Client: A methionine on one of the target's helices sits among my minibinder's side chains, and I want to understand the site around it. The target is a DUF2505 domain-containing protein from Nocardiaceae.

Target: MATKLHHSIDFPCPPAQFAAAVADEQYWKDLVANVAADLSDLDSFTDEGDKVTVVLRQRVPEKNLPSMVTKIRPGDLEITRTVVWSKGEAAEGAFTAVVSGAPAKVKGSQRLIATSTGCEISFDGSVEVSIPFVGGKVEKAIAENVVQLIEAEHEYTTEWINTH

Starting binder: SKFEEHKEYLLREADKEPDIEKREAYKELITVALRFMKEDLGEELTVGYLEYARKNYSFEETIRWLLFLYLVFLFRRQRRARRRGLRGGGNN

Consultant: Bear in mind that every structure and binding effect here is a computed estimate, not a measurement.

Client: Is A to I at position 25, in binder helix 2, neutral for binding?

Consultant: Yes, it is predicted to be neutral. Isoleucine meets the same target residues as alanine, M68, K71 and I72, so A25 stays.

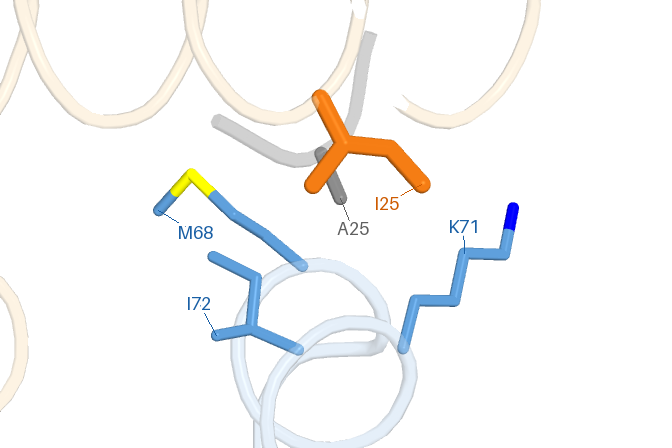
A to I at position 25, with the old side chain gray, the new one orange, and target M68, K71 and I72 blue. Throughout, dashed lines are the polar contacts of just the one model drawn; a bond that most other predictions lack is treated as absent in the text.

Client: Is R to I at position 76, in helix 4, a downgrade?

Consultant: No, the prediction is essentially a lateral move. A salt bridge to target E144 gives way to packing against A141 and N145, perhaps an even trade.

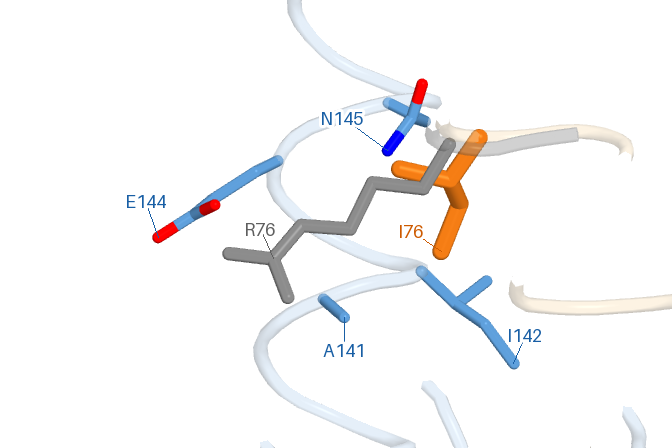
R to I at position 76, with target A141, E144 and N145.

Client: How would you sort K to W at position 22, in helix 2: stronger, weaker or no change?

Consultant: No change is expected. Lysine grazes target K71, while tryptophan rests on K71 and I72 without apparent benefit.

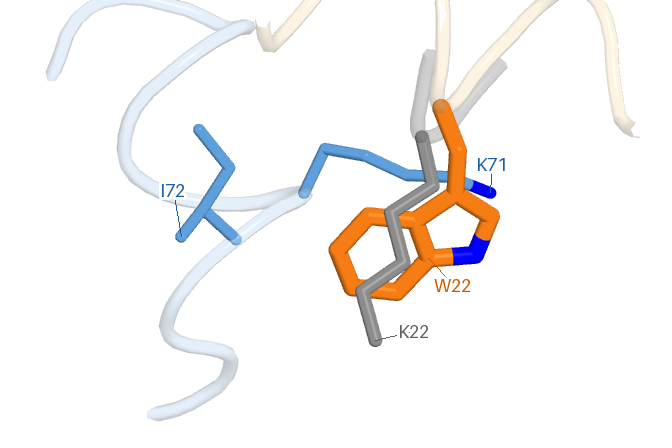
K to W at position 22, with target K71 and I72.

Client: Is L to I at position 69, in helix 4, a neutral substitution?

Consultant: No, it is predicted to be highly beneficial, and this variant becomes the best design so far. Both side chains contact target I131 and V138, and binder F73 now reaches target A141. Isoleucine branches nearer the backbone and may seat the helix better, but the contacts hardly explain so large a gain.

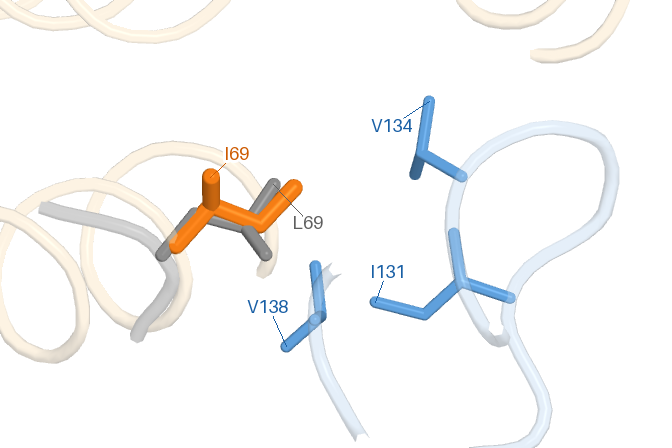
L to I at position 69, with target I131, V134 and V138.

Client: With I69 carried forward, is Y to E at position 52, in helix 3, a step down?

Consultant: No, a sideways step in the model. Glutamate keeps tyrosine's contact with target F133 but loses P132, and binder R80 loses its salt bridge to target E144.

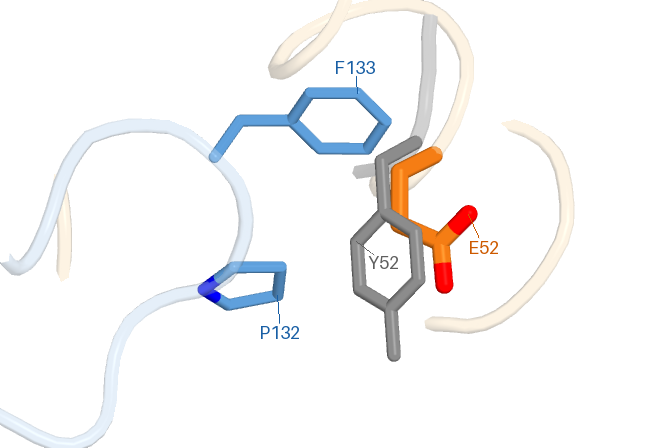
Y to E at position 52, with target P132 and F133.

Client: Stronger, weaker or unchanged for F to L at position 75, in helix 4?

Consultant: A weaker predicted binder, so F75 stays. Phenylalanine lies against L77 on a target strand, whereas leucine only brushes target N145. The smaller side chain probably cannot reach that hydrophobic spot.

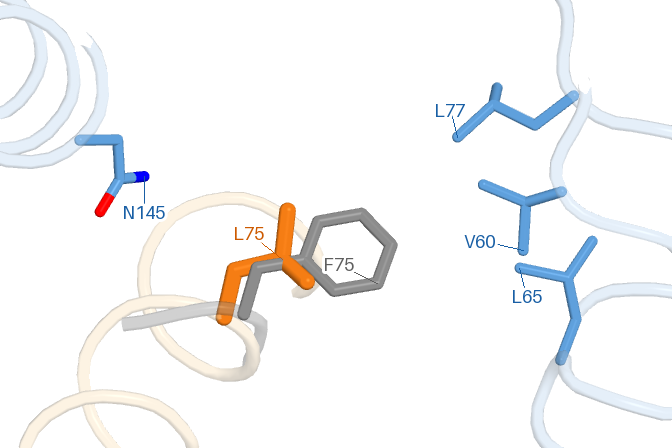
F to L at position 75, with target V60, L65, L77 and N145.

Client: Does D to Y at position 40, in helix 2, leave binding alone?

Consultant: No, it is modelled as detrimental, and D40 stays. Either residue only skims target K137, so the contacts don't explain it. Losing a negative charge near that lysine is one possibility.

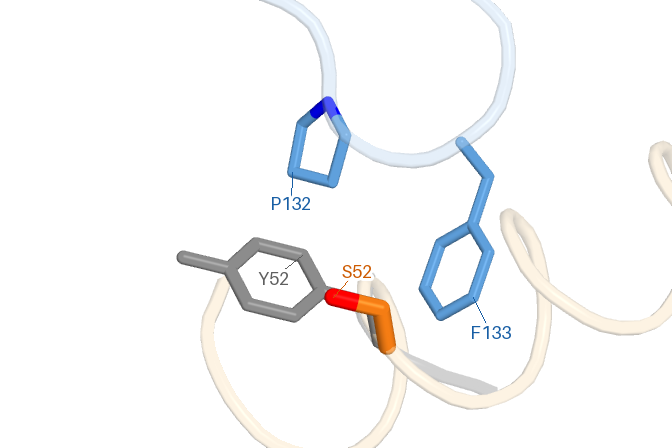
Y to S at position 52, with target P132 and F133.

Client: Before going on, what about Y to S at position 52, which comes just ahead of that substitution: is it a downgrade?

Consultant: No, it is predicted to be about level, so Y52 stays. Serine, like glutamate, keeps target F133 and gives up P132, suggesting that the ring is dispensable. The position 40 variant therefore starts from the same I69 design.

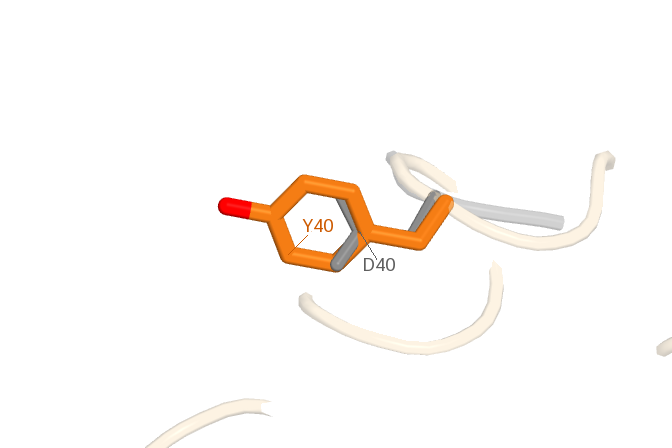
D to Y at position 40, with no target residue close enough to be drawn.

Client: Which bin takes E to D at position 28, in helix 2: stronger, weaker or no change?

Consultant: No computed change. The shorter acid still touches target M68, and binder V32 picks up contact with that methionine too.

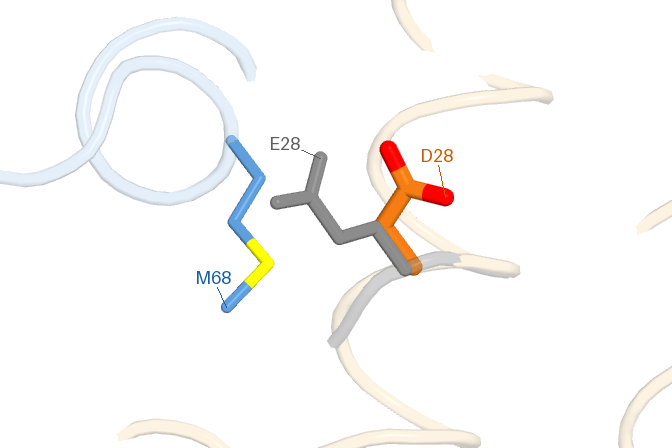
E to D at position 28, with target M68.

Client: Is Y to L at position 26, in the same helix, neutral?

Consultant: Yes, according to the prediction. Leucine covers target I72 as tyrosine does, so a smaller hydrophobic side chain seems sufficient. Binder F68 loses contact with target V129 at no evident cost.

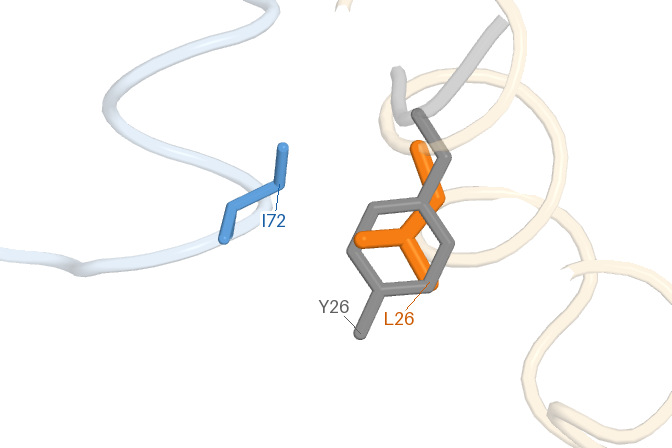
Y to L at position 26, with target I72.

Client: Should F to Q at position 68, in helix 4, count as a downgrade?

Consultant: Yes, a large predicted downgrade, so F68 stays. The ring nestles among target A102, P103, A104, V129, I131 and V138. Glutamine retains only A102 and P103, and the salt bridge from binder R80 to target E144 also goes. A polar amide is presumably a poor filling for this nonpolar pocket.

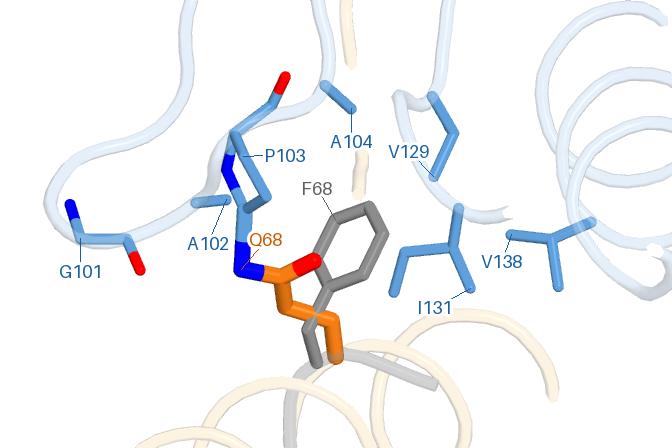
F to Q at position 68, with target A102, P103, A104, V129, I131 and V138.

Client: Next door, does L to A at position 67 make binding stronger, weaker or no different?

Consultant: No different, as modelled. Leucine leans on target V69 and R73, while alanine makes no lasting contact. Shifts elsewhere, including binder I63 meeting target I72, may compensate.

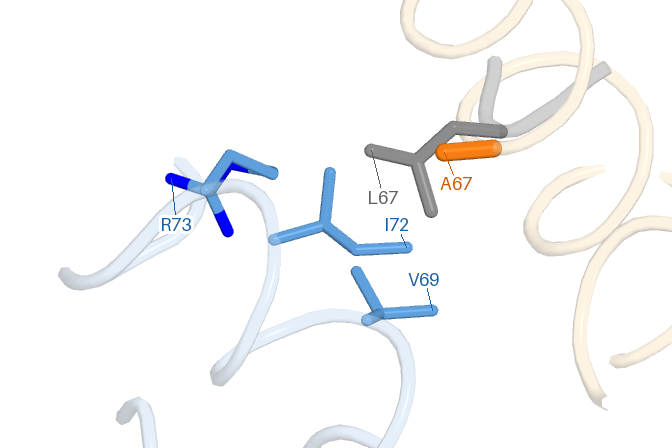
L to A at position 67, with target V69, I72 and R73.

Client: Is W to D at position 65, also in helix 4, neutral?

Consultant: No, it is expected to be beneficial, and D65 joins I69 in the best design so far. Tryptophan touches target P103 and I131, and aspartate only I131. However, binder F68 gains target I142, and binder R79 gains target N145. Removing the bulky ring may let the helix settle more closely, though an effect of charge is also possible.

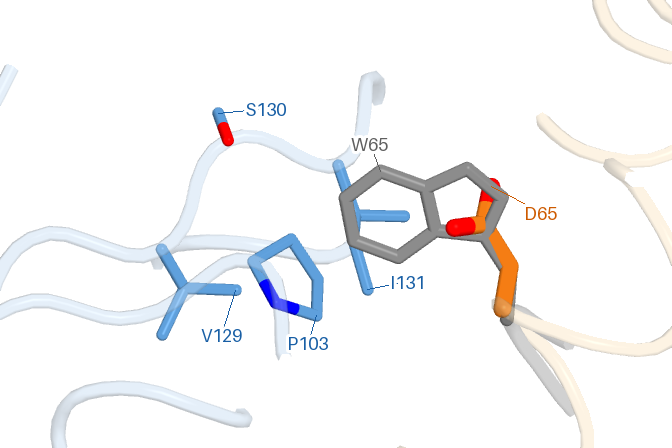
W to D at position 65, with target P103 and I131.

Client: On that new background, is Y to E at position 52 a downgrade?

Consultant: No, the computed result is again a lateral move. Here glutamate keeps both of tyrosine's target partners, P132 and F133. Y52 remains.

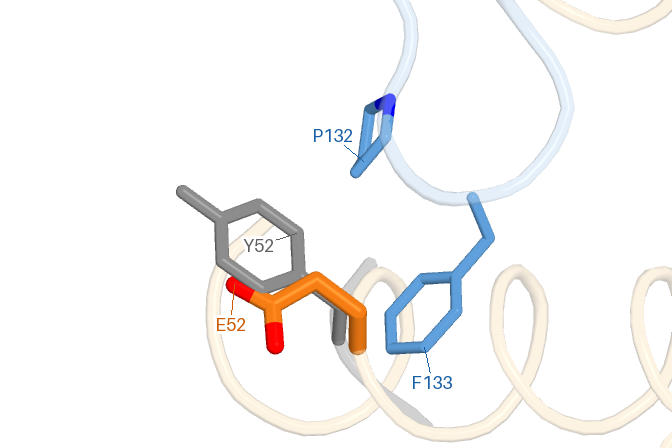
Y to E at position 52, with target P132 and F133.

Client: Sort R to W at position 79, in helix 4: stronger, weaker or no change?

Consultant: A stronger predicted binder, and now the best design so far. Arginine touches and hydrogen-bonds to target N145, while tryptophan spreads over N145, Q148, L149 and A152. Its broad ring plausibly covers this helix face better. Backbone hydrogen bonds also appear from binder V72 to target N145 and from binder L41 to target K137.

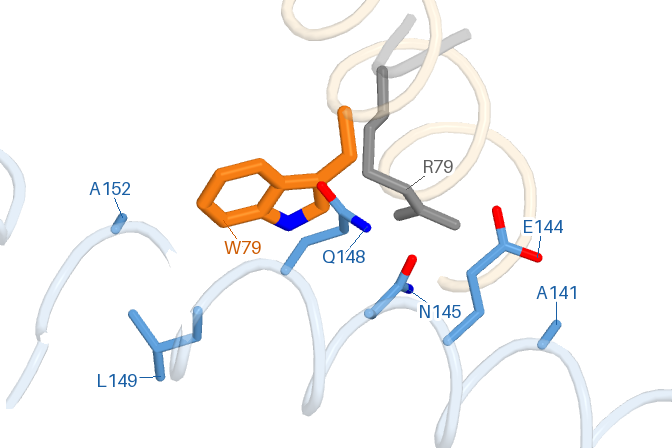
R to W at position 79, with target N145, Q148, L149 and A152.

Client: With W79 retained, is K to L at position 22 neutral?

Consultant: Yes, neutral in the model. Leucine exchanges a glancing contact with target K71 for packing against I72, and binder E21 forms a salt bridge to target K71. As with tryptophan here, added contact brings no clear gain.

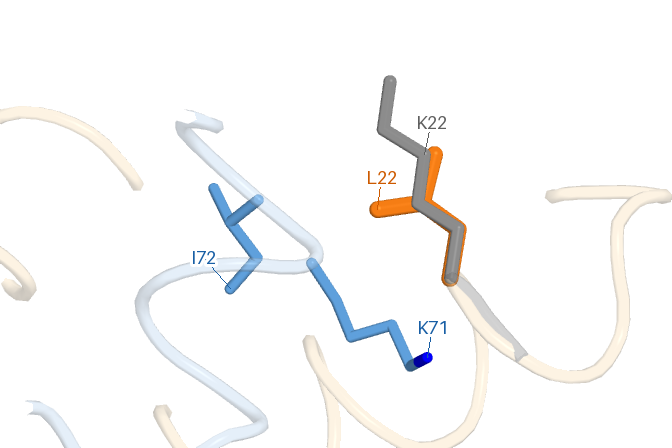
K to L at position 22, with target K71 and I72.

Client: Is Y to F at position 70, in helix 4, a step down from the best design so far?

Consultant: No, predicted binding is essentially level. Both rings sit against target P66, M68 and V69, so the hydroxyl appears to add little.

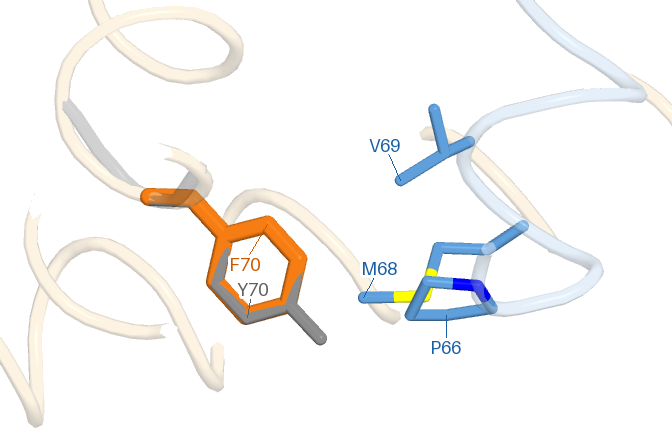
Y to F at position 70, with target P66, M68 and V69.

Client: Which design comes out best overall?

Consultant: The variant combining L to I at position 69, W to D at position 65 and R to W at position 79. It is predicted to be far better than the start, with a confidently modelled interface.

Its sequence: SKFEEHKEYLLREADKEPDIEKREAYKELITVALRFMKEDLGEELTVGYLEYARKNYSFEETIRDLLFIYLVFLFRRQWRARRRGLRGGGNN

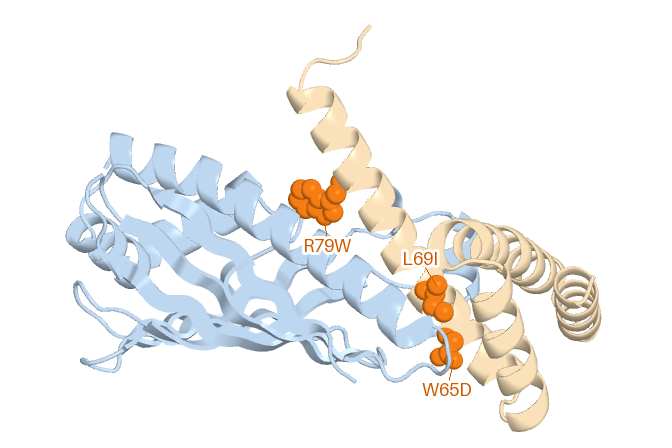
The whole final complex, with the target pale blue, the binder pale orange, and side chains that differ from the start as orange spheres.

Client: So what does this target want from a binder?

Consultant: The predictions favor a largely hydrophobic face on binder helix 4. That means phenylalanine at 68 in the pocket around target P103, V129 and V138, isoleucine at 69 beside target I131, phenylalanine at 75 reaching target L77, and tryptophan at 79 along the target helix from N145 to A152. At binder position 65, they prefer the small, charged aspartate to tryptophan.

Binder helix 2 covers target M68, K71 and I72, but the substitutions facing that patch make little predicted difference, as do those at binder positions 52, 67, 70 and 76. The predictions argue against putting polar glutamine at 68, shrinking 75 to leucine, or replacing the aspartate at 40 with tyrosine.